# Substitutions in a nanobody against a STAS domain protein

The target is a STAS domain-containing protein from Nocardiaceae.

Target sequence: MTVTPHNLDDEGTTRSKAMAESTVAVAATGAIFTSVSAGTDAVLVRVHGDIDMRSAPILRDYICGRVSVGVRLVLDLTNVGFFGIAGLTVFTALDETVESAGTTWCLVEGHAVHRLLEATSVVPSVRRFTTVDSAL

Starting nanobody: QVQLQESGGGLVQAGGSLRLSCAASGSLSGLWFMGWYRQAPGKQRELVAAIDSDGGTLYANSVKGRFTISRDNAANTVYLQMNSLKPEDTAVYYCNVVLMVSPDRDEKYWGQGTQVTVSS

All structures and binding outcomes here are computed predictions, not measurements.

## Design 1: S102T

The S102T variant is predicted to bind about as tightly as the starting nanobody, our first baseline. Binder Ser102 (numbered sequentially along the chain) sits in CDR3 and makes a backbone hydrogen bond to target Arg115. Threonine keeps that bond, which probably depends little on the side chain. Serine stays.

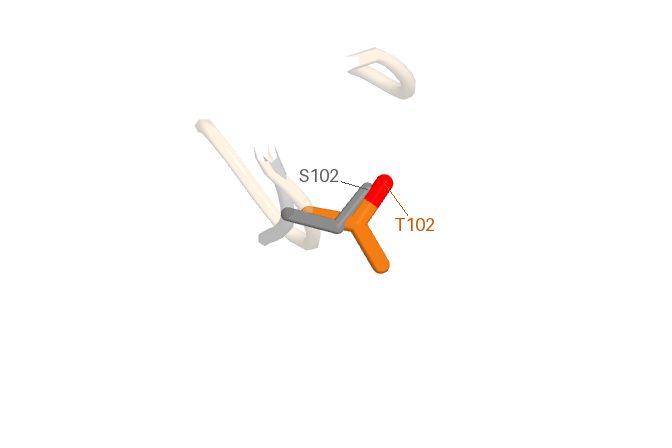
S102T, with no target residue near enough to draw; close-ups show the old side chain in gray, the new in orange and target residues in blue. Only one of the repeated predictions is pictured each time, with dashes for its possible hydrogen bonds; the text goes by what most predictions agree on, which may be fewer bonds.

## Design 2: D52K

The binder bearing D52K falls far below the baseline in the prediction. Binder Asp52, in CDR2, rests against target Ile85 and hydrogen-bonds to its backbone. With lysine, the nanobody cannot be placed reliably. A short carboxylate can accept a hydrogen bond from a backbone amide, whereas a long, positive lysine cannot, which may explain the loss.

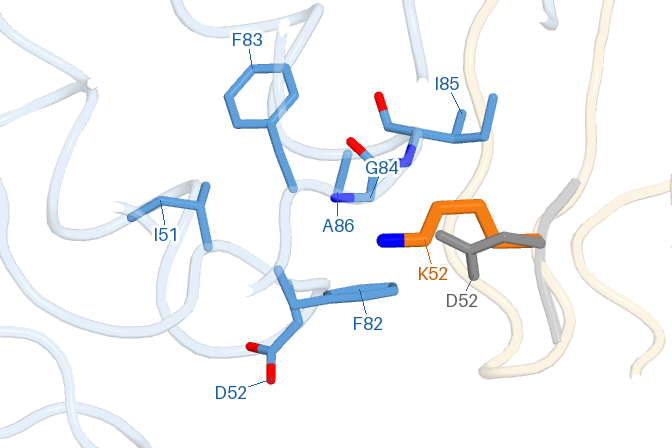
D52K, laid onto the earlier pose, near target Phe82, Gly84, Ile85 and Ala86.

## Design 3: T57L

As I read the prediction, T57L is a gain for binding. In CDR2, binder Thr57 only grazes target Ile85 and Thr89, and leucine grazes these and Ala86. A nonpolar side chain may suit this largely hydrophobic patch, but such faint contacts do not settle the cause. T57L joins the baseline.

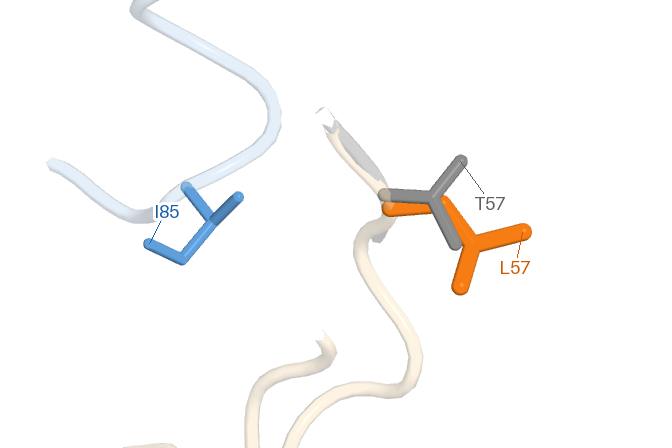
T57L beside target Ile85.

## Design 4: M100Y

The modelled complex with the M100Y variant is less tight than the baseline. Binder Met100, in CDR3, lies against target Arg115. Tyrosine keeps this packing and adds a hydrogen bond, while binder Pro103 gains a backbone bond to target His111. However, binder Lys108 loses its bond to the backbone of target Ala119. The rigid ring may shift the loop at a net cost, and methionine stays.

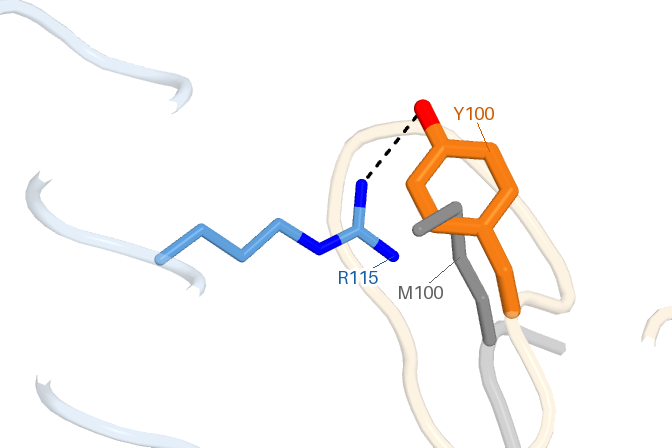
M100Y beside target Arg115.

## Design 5: R105D

The binder bearing R105D is predicted to underperform the baseline. Its CDR3 Arg105 makes a backbone hydrogen bond to target Arg115, which aspartate hardly reaches. Binder Ala50 also loses its packing against target Ile85. An acid near arginine looks attractive, but no salt bridge forms, and the charge reversal may instead unsettle the loop.

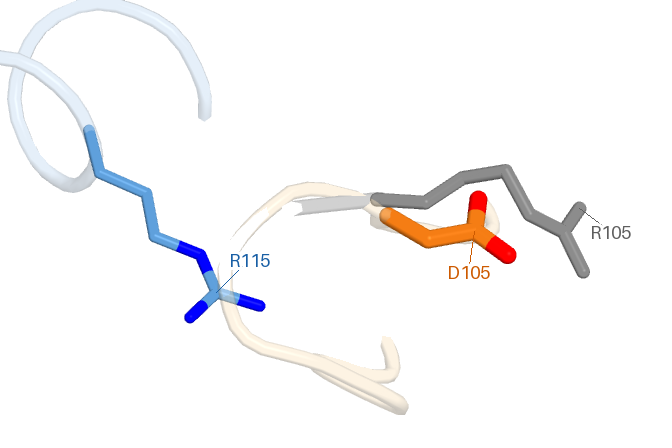
R105D beside target Arg115.

## Design 6: D52T

I read D52T as a large predicted loss for binding. Binder Asp52 packs and hydrogen-bonds at target Ile85, whereas the threonine variant has no dependable docking position. Since both a long cation and a small polar residue fail here, the site probably needs aspartate's particular shape and charge.

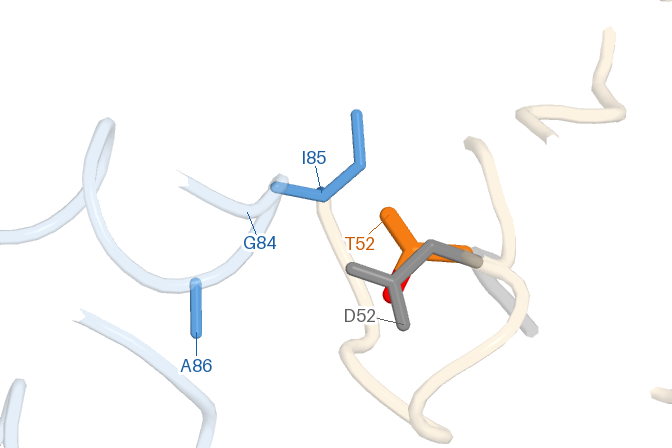
D52T, laid onto the earlier pose, near target Gly84, Ile85 and Ala86.

## Design 7: F33S

The F33S variant is expected to bind far less tightly than the baseline. Binder Phe33, in CDR1, nestles among target Ile85, Leu116, Ala119 and Thr120, while serine holds no lasting contact. Binder Ala50 also loses its packing, and binder Arg105 and Lys108 lose hydrogen bonds to target Arg115 and Ala119, respectively. The ring appears to be a hydrophobic anchor that positions the surrounding interface.

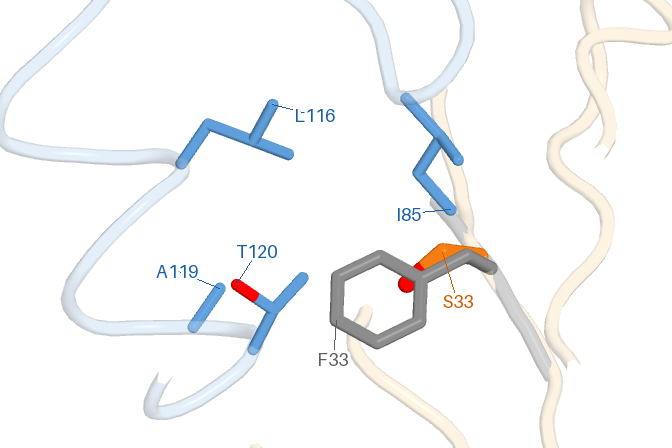
F33S among target Ile85, Leu116, Ala119 and Thr120.

## Design 8: A50W

The binder bearing A50W performs far worse than the baseline in the prediction. In CDR2, binder Ala50 sets its methyl group against target Ile85. With tryptophan, no trustworthy arrangement emerges, most likely because the space is too small for an indole ring.

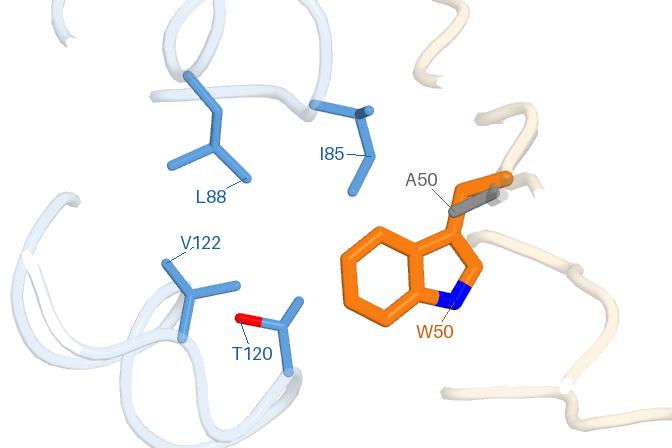
A50W, laid onto the earlier pose, near target Ile85, Leu88, Thr120 and Val122.

## Design 9: G55S

The way I see it, G55S is a predicted loss for binding. Either residue at this CDR2 position merely brushes target Met53. Elsewhere, binder Leu31 gains contact with target Phe82 and binder Pro103 with target His111, but binder Trp32 comes away from target Arg115, Leu116 and Ala119. Glycine may permit a turn that serine strains, disturbing the neighboring loops.

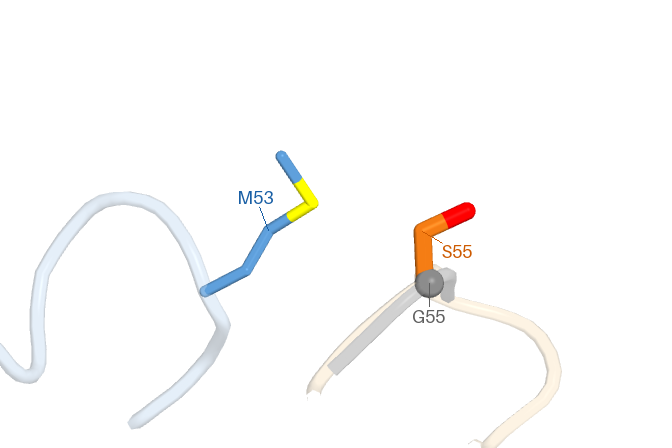
G55S beside target Met53.

## Design 10: D106Y

The computed complex with the D106Y variant is tighter than the baseline. Binder Asp106, in CDR3, forms a salt bridge with target Arg115. Tyrosine instead lies against target Arg115 and Ala119 and hydrogen-bonds to Glu118. Binder Ser102 and Arg105 lose their backbone bonds to target Arg115, and binder Leu58 loses packing against target Ile85.

Exposed salt bridges often contribute little because water competes for the charges, so a ring that covers the helix and offers a hydroxyl may outweigh these losses. D106Y joins T57L in the baseline.

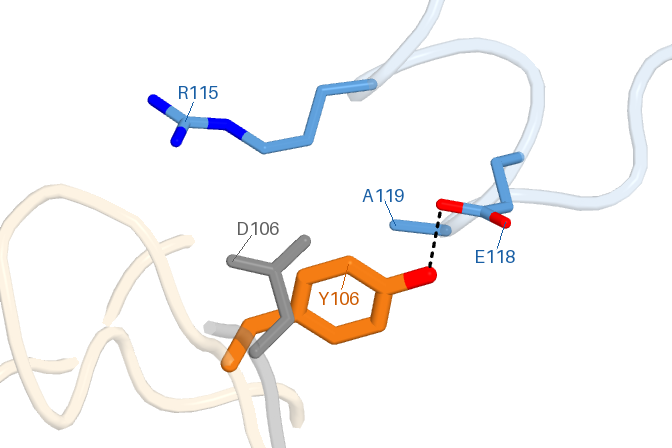
D106Y beside target Arg115, Glu118 and Ala119.

## Design 11: L58F

The binder bearing L58F is predicted to outperform the baseline. Its CDR2 Leu58 meets target Leu88 and Thr89, and phenylalanine extends along that helix to Thr92. The broader packing plausibly explains the gain, even though binder Tyr106 stops packing against target Arg115. L58F is carried forward.

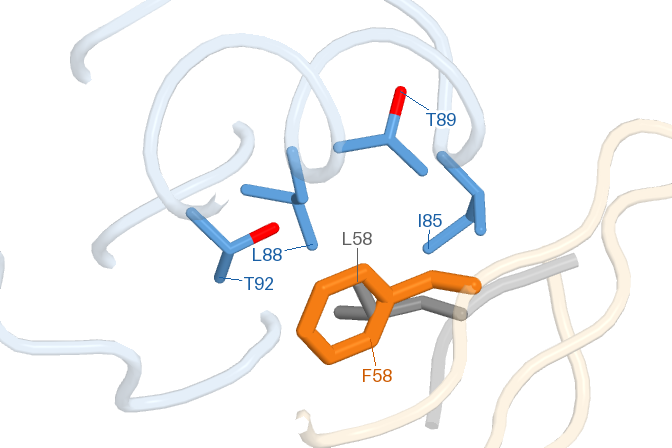
L58F beside target Ile85, Leu88, Thr89 and Thr92.

## Design 12: L57N

To my eye, L57N is a non-event for predicted binding. Like leucine, asparagine at this CDR2 position skims target Ile85, Ala86 and Thr89. Because a polar residue serves about as well, hydrophobicity alone is unlikely to explain the gain from T57L. Removing threonine's branch next to the backbone may matter more. Leucine stays.

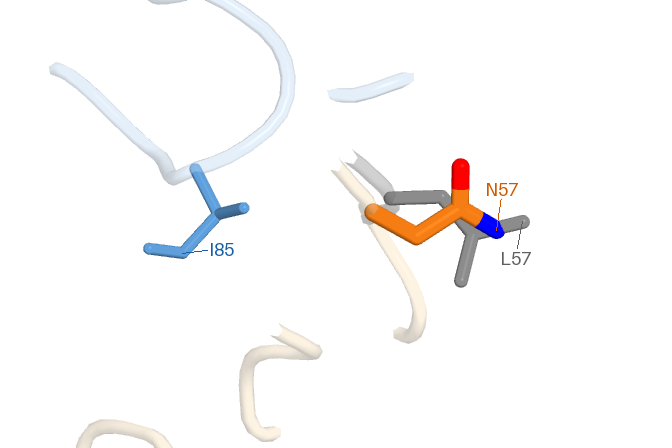
L57N beside target Ile85.

## Design 13: K108R

The K108R variant is expected to bind about as tightly as the baseline. Binder Lys108, in CDR3, leans on target Ala119 and hydrogen-bonds to its backbone. Arginine bonds to target Ser121 instead, apparently an even trade between long, positive donors. Lysine is retained.

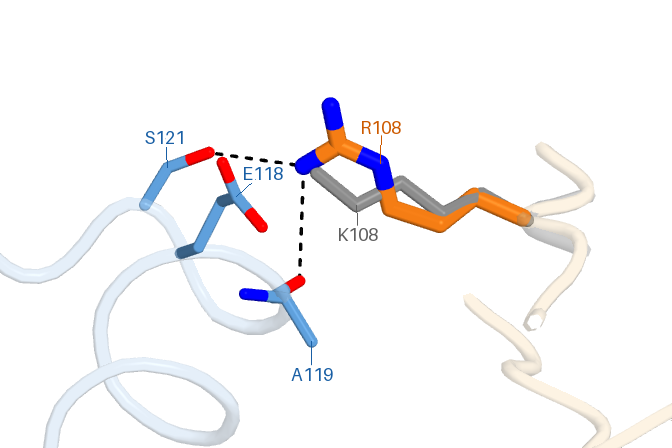
K108R beside target Glu118, Ala119 and Ser121.

## Design 14: G56Q

The binder bearing G56Q underperforms the baseline in the prediction. Its CDR2 Gly56 lightly touches target Met53, Ile85 and Ala86. Glutamine packs against target Asp52 and Met53 and bonds to the latter's backbone, while binder Lys108 gains a bond to the backbone of target Glu118. Yet the binder's own Asp52 loses its hydrogen bond to target Ile85, which seems to cost more than the additions return.

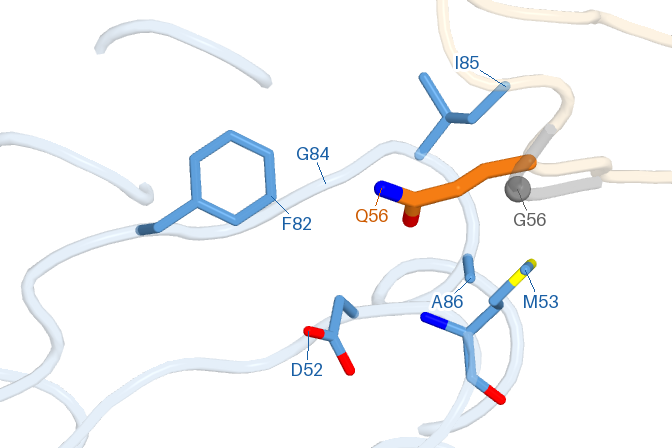
G56Q near target Asp52, Met53, Ile85 and Ala86.

## Design 15: Y106W

I take Y106W to be neutral for predicted binding. Binder Tyr106 hydrogen-bonds to target Glu118 and covers Ala119. Tryptophan gives up the bond but spreads over target Arg115, Glu118 and Ala119. Binder Asp104 gains a bond to target His111, while binder Tyr37 loses packing against target Thr120. These changes appear to cancel, and tyrosine stays.

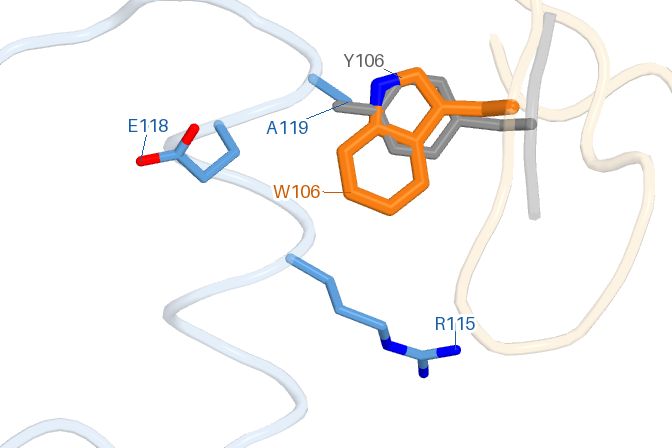
Y106W beside target Arg115, Glu118 and Ala119.

## Design 16: W32K

The modelled complex with the W32K variant is about as tight as the baseline. Binder Trp32, in CDR1, lies across target Arg115, Leu116 and Ala119, whereas lysine only just reaches Leu116. New hydrogen bonds may compensate, from binder Asn61 and Lys108 to the backbones of target Thr92 and Glu118, respectively. Tryptophan stays, although its broad contact appears dispensable.

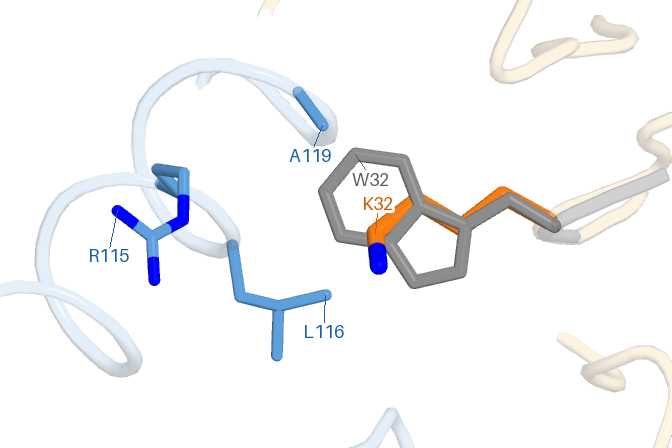
W32K beside target Arg115, Leu116 and Ala119.

## Design 17: G56P

The binder bearing G56P is predicted to fall far short of the baseline. Of glycine's light contacts, proline keeps only target Met53. Binder Leu57 gains packing against target Met53 and Ile85, as does binder Met100 against target Arg115. However, binder Asp52 loses both its hydrogen bond and its packing at target Ile85. Proline restricts the backbone and probably reshapes CDR2, disturbing the same anchor as glutamine but more severely.

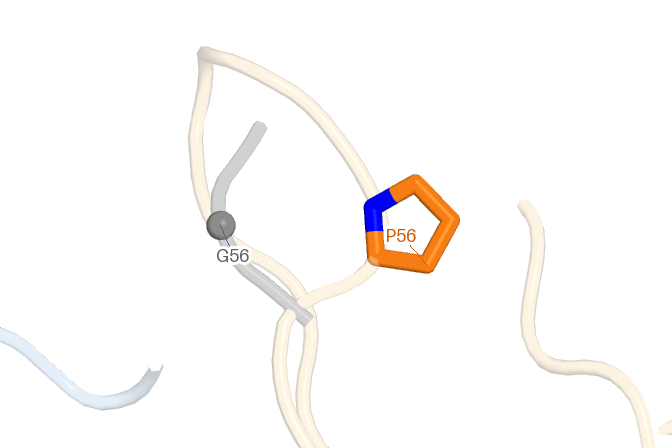
G56P, with the old binder laid onto the new pose and no target residue near enough to draw.

## T57L, L58F and D106Y together

The best design carries T57L, L58F and D106Y. It is predicted to bind far better than the starting nanobody, with a confidently modelled interface.

Final sequence: QVQLQESGGGLVQAGGSLRLSCAASGSLSGLWFMGWYRQAPGKQRELVAAIDSDGGLFYANSVKGRFTISRDNAANTVYLQMNSLKPEDTAVYYCNVVLMVSPDRYEKYWGQGTQVTVSS

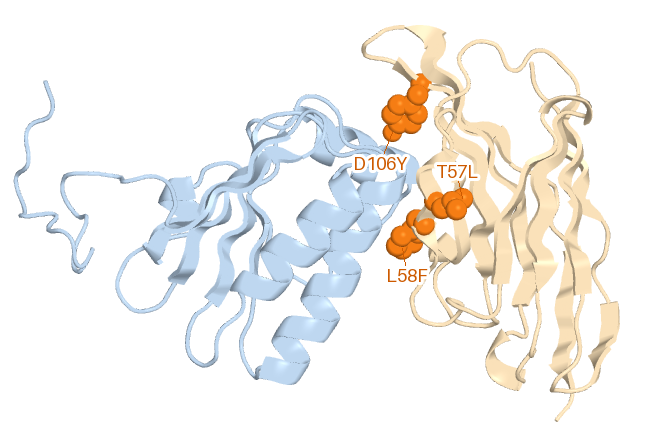
The whole final complex, with the target pale blue, the binder pale orange and the T57L, L58F and D106Y side chains as orange spheres.

## What this target wants from a binder

The predictions favor a close fit around target Ile85 and the neighboring Leu116, Ala119 and Thr120. The binder supplies an aromatic Phe33, a small Ala50 and an Asp52 that hydrogen-bonds to the target backbone. Its framework Tyr37 and Leu47 also contact target Thr120 and Val122, respectively, though neither is varied here.

Around this core, the predictions favor aromatic rings against the target's helices: phenylalanine at binder position 58, and tyrosine or tryptophan at 106. Binder position 57 does better with leucine or asparagine than with threonine, 108 accepts lysine or arginine, and 32 tolerates lysine in place of tryptophan.

In the binder, the predictions argue against shrinking Phe33, putting bulk at Ala50, or replacing Asp52, Gly55 or Gly56. They also disfavor tyrosine at 100 and aspartate at 105. Added contacts are unlikely to help when they come at the expense of the fit around target Ile85.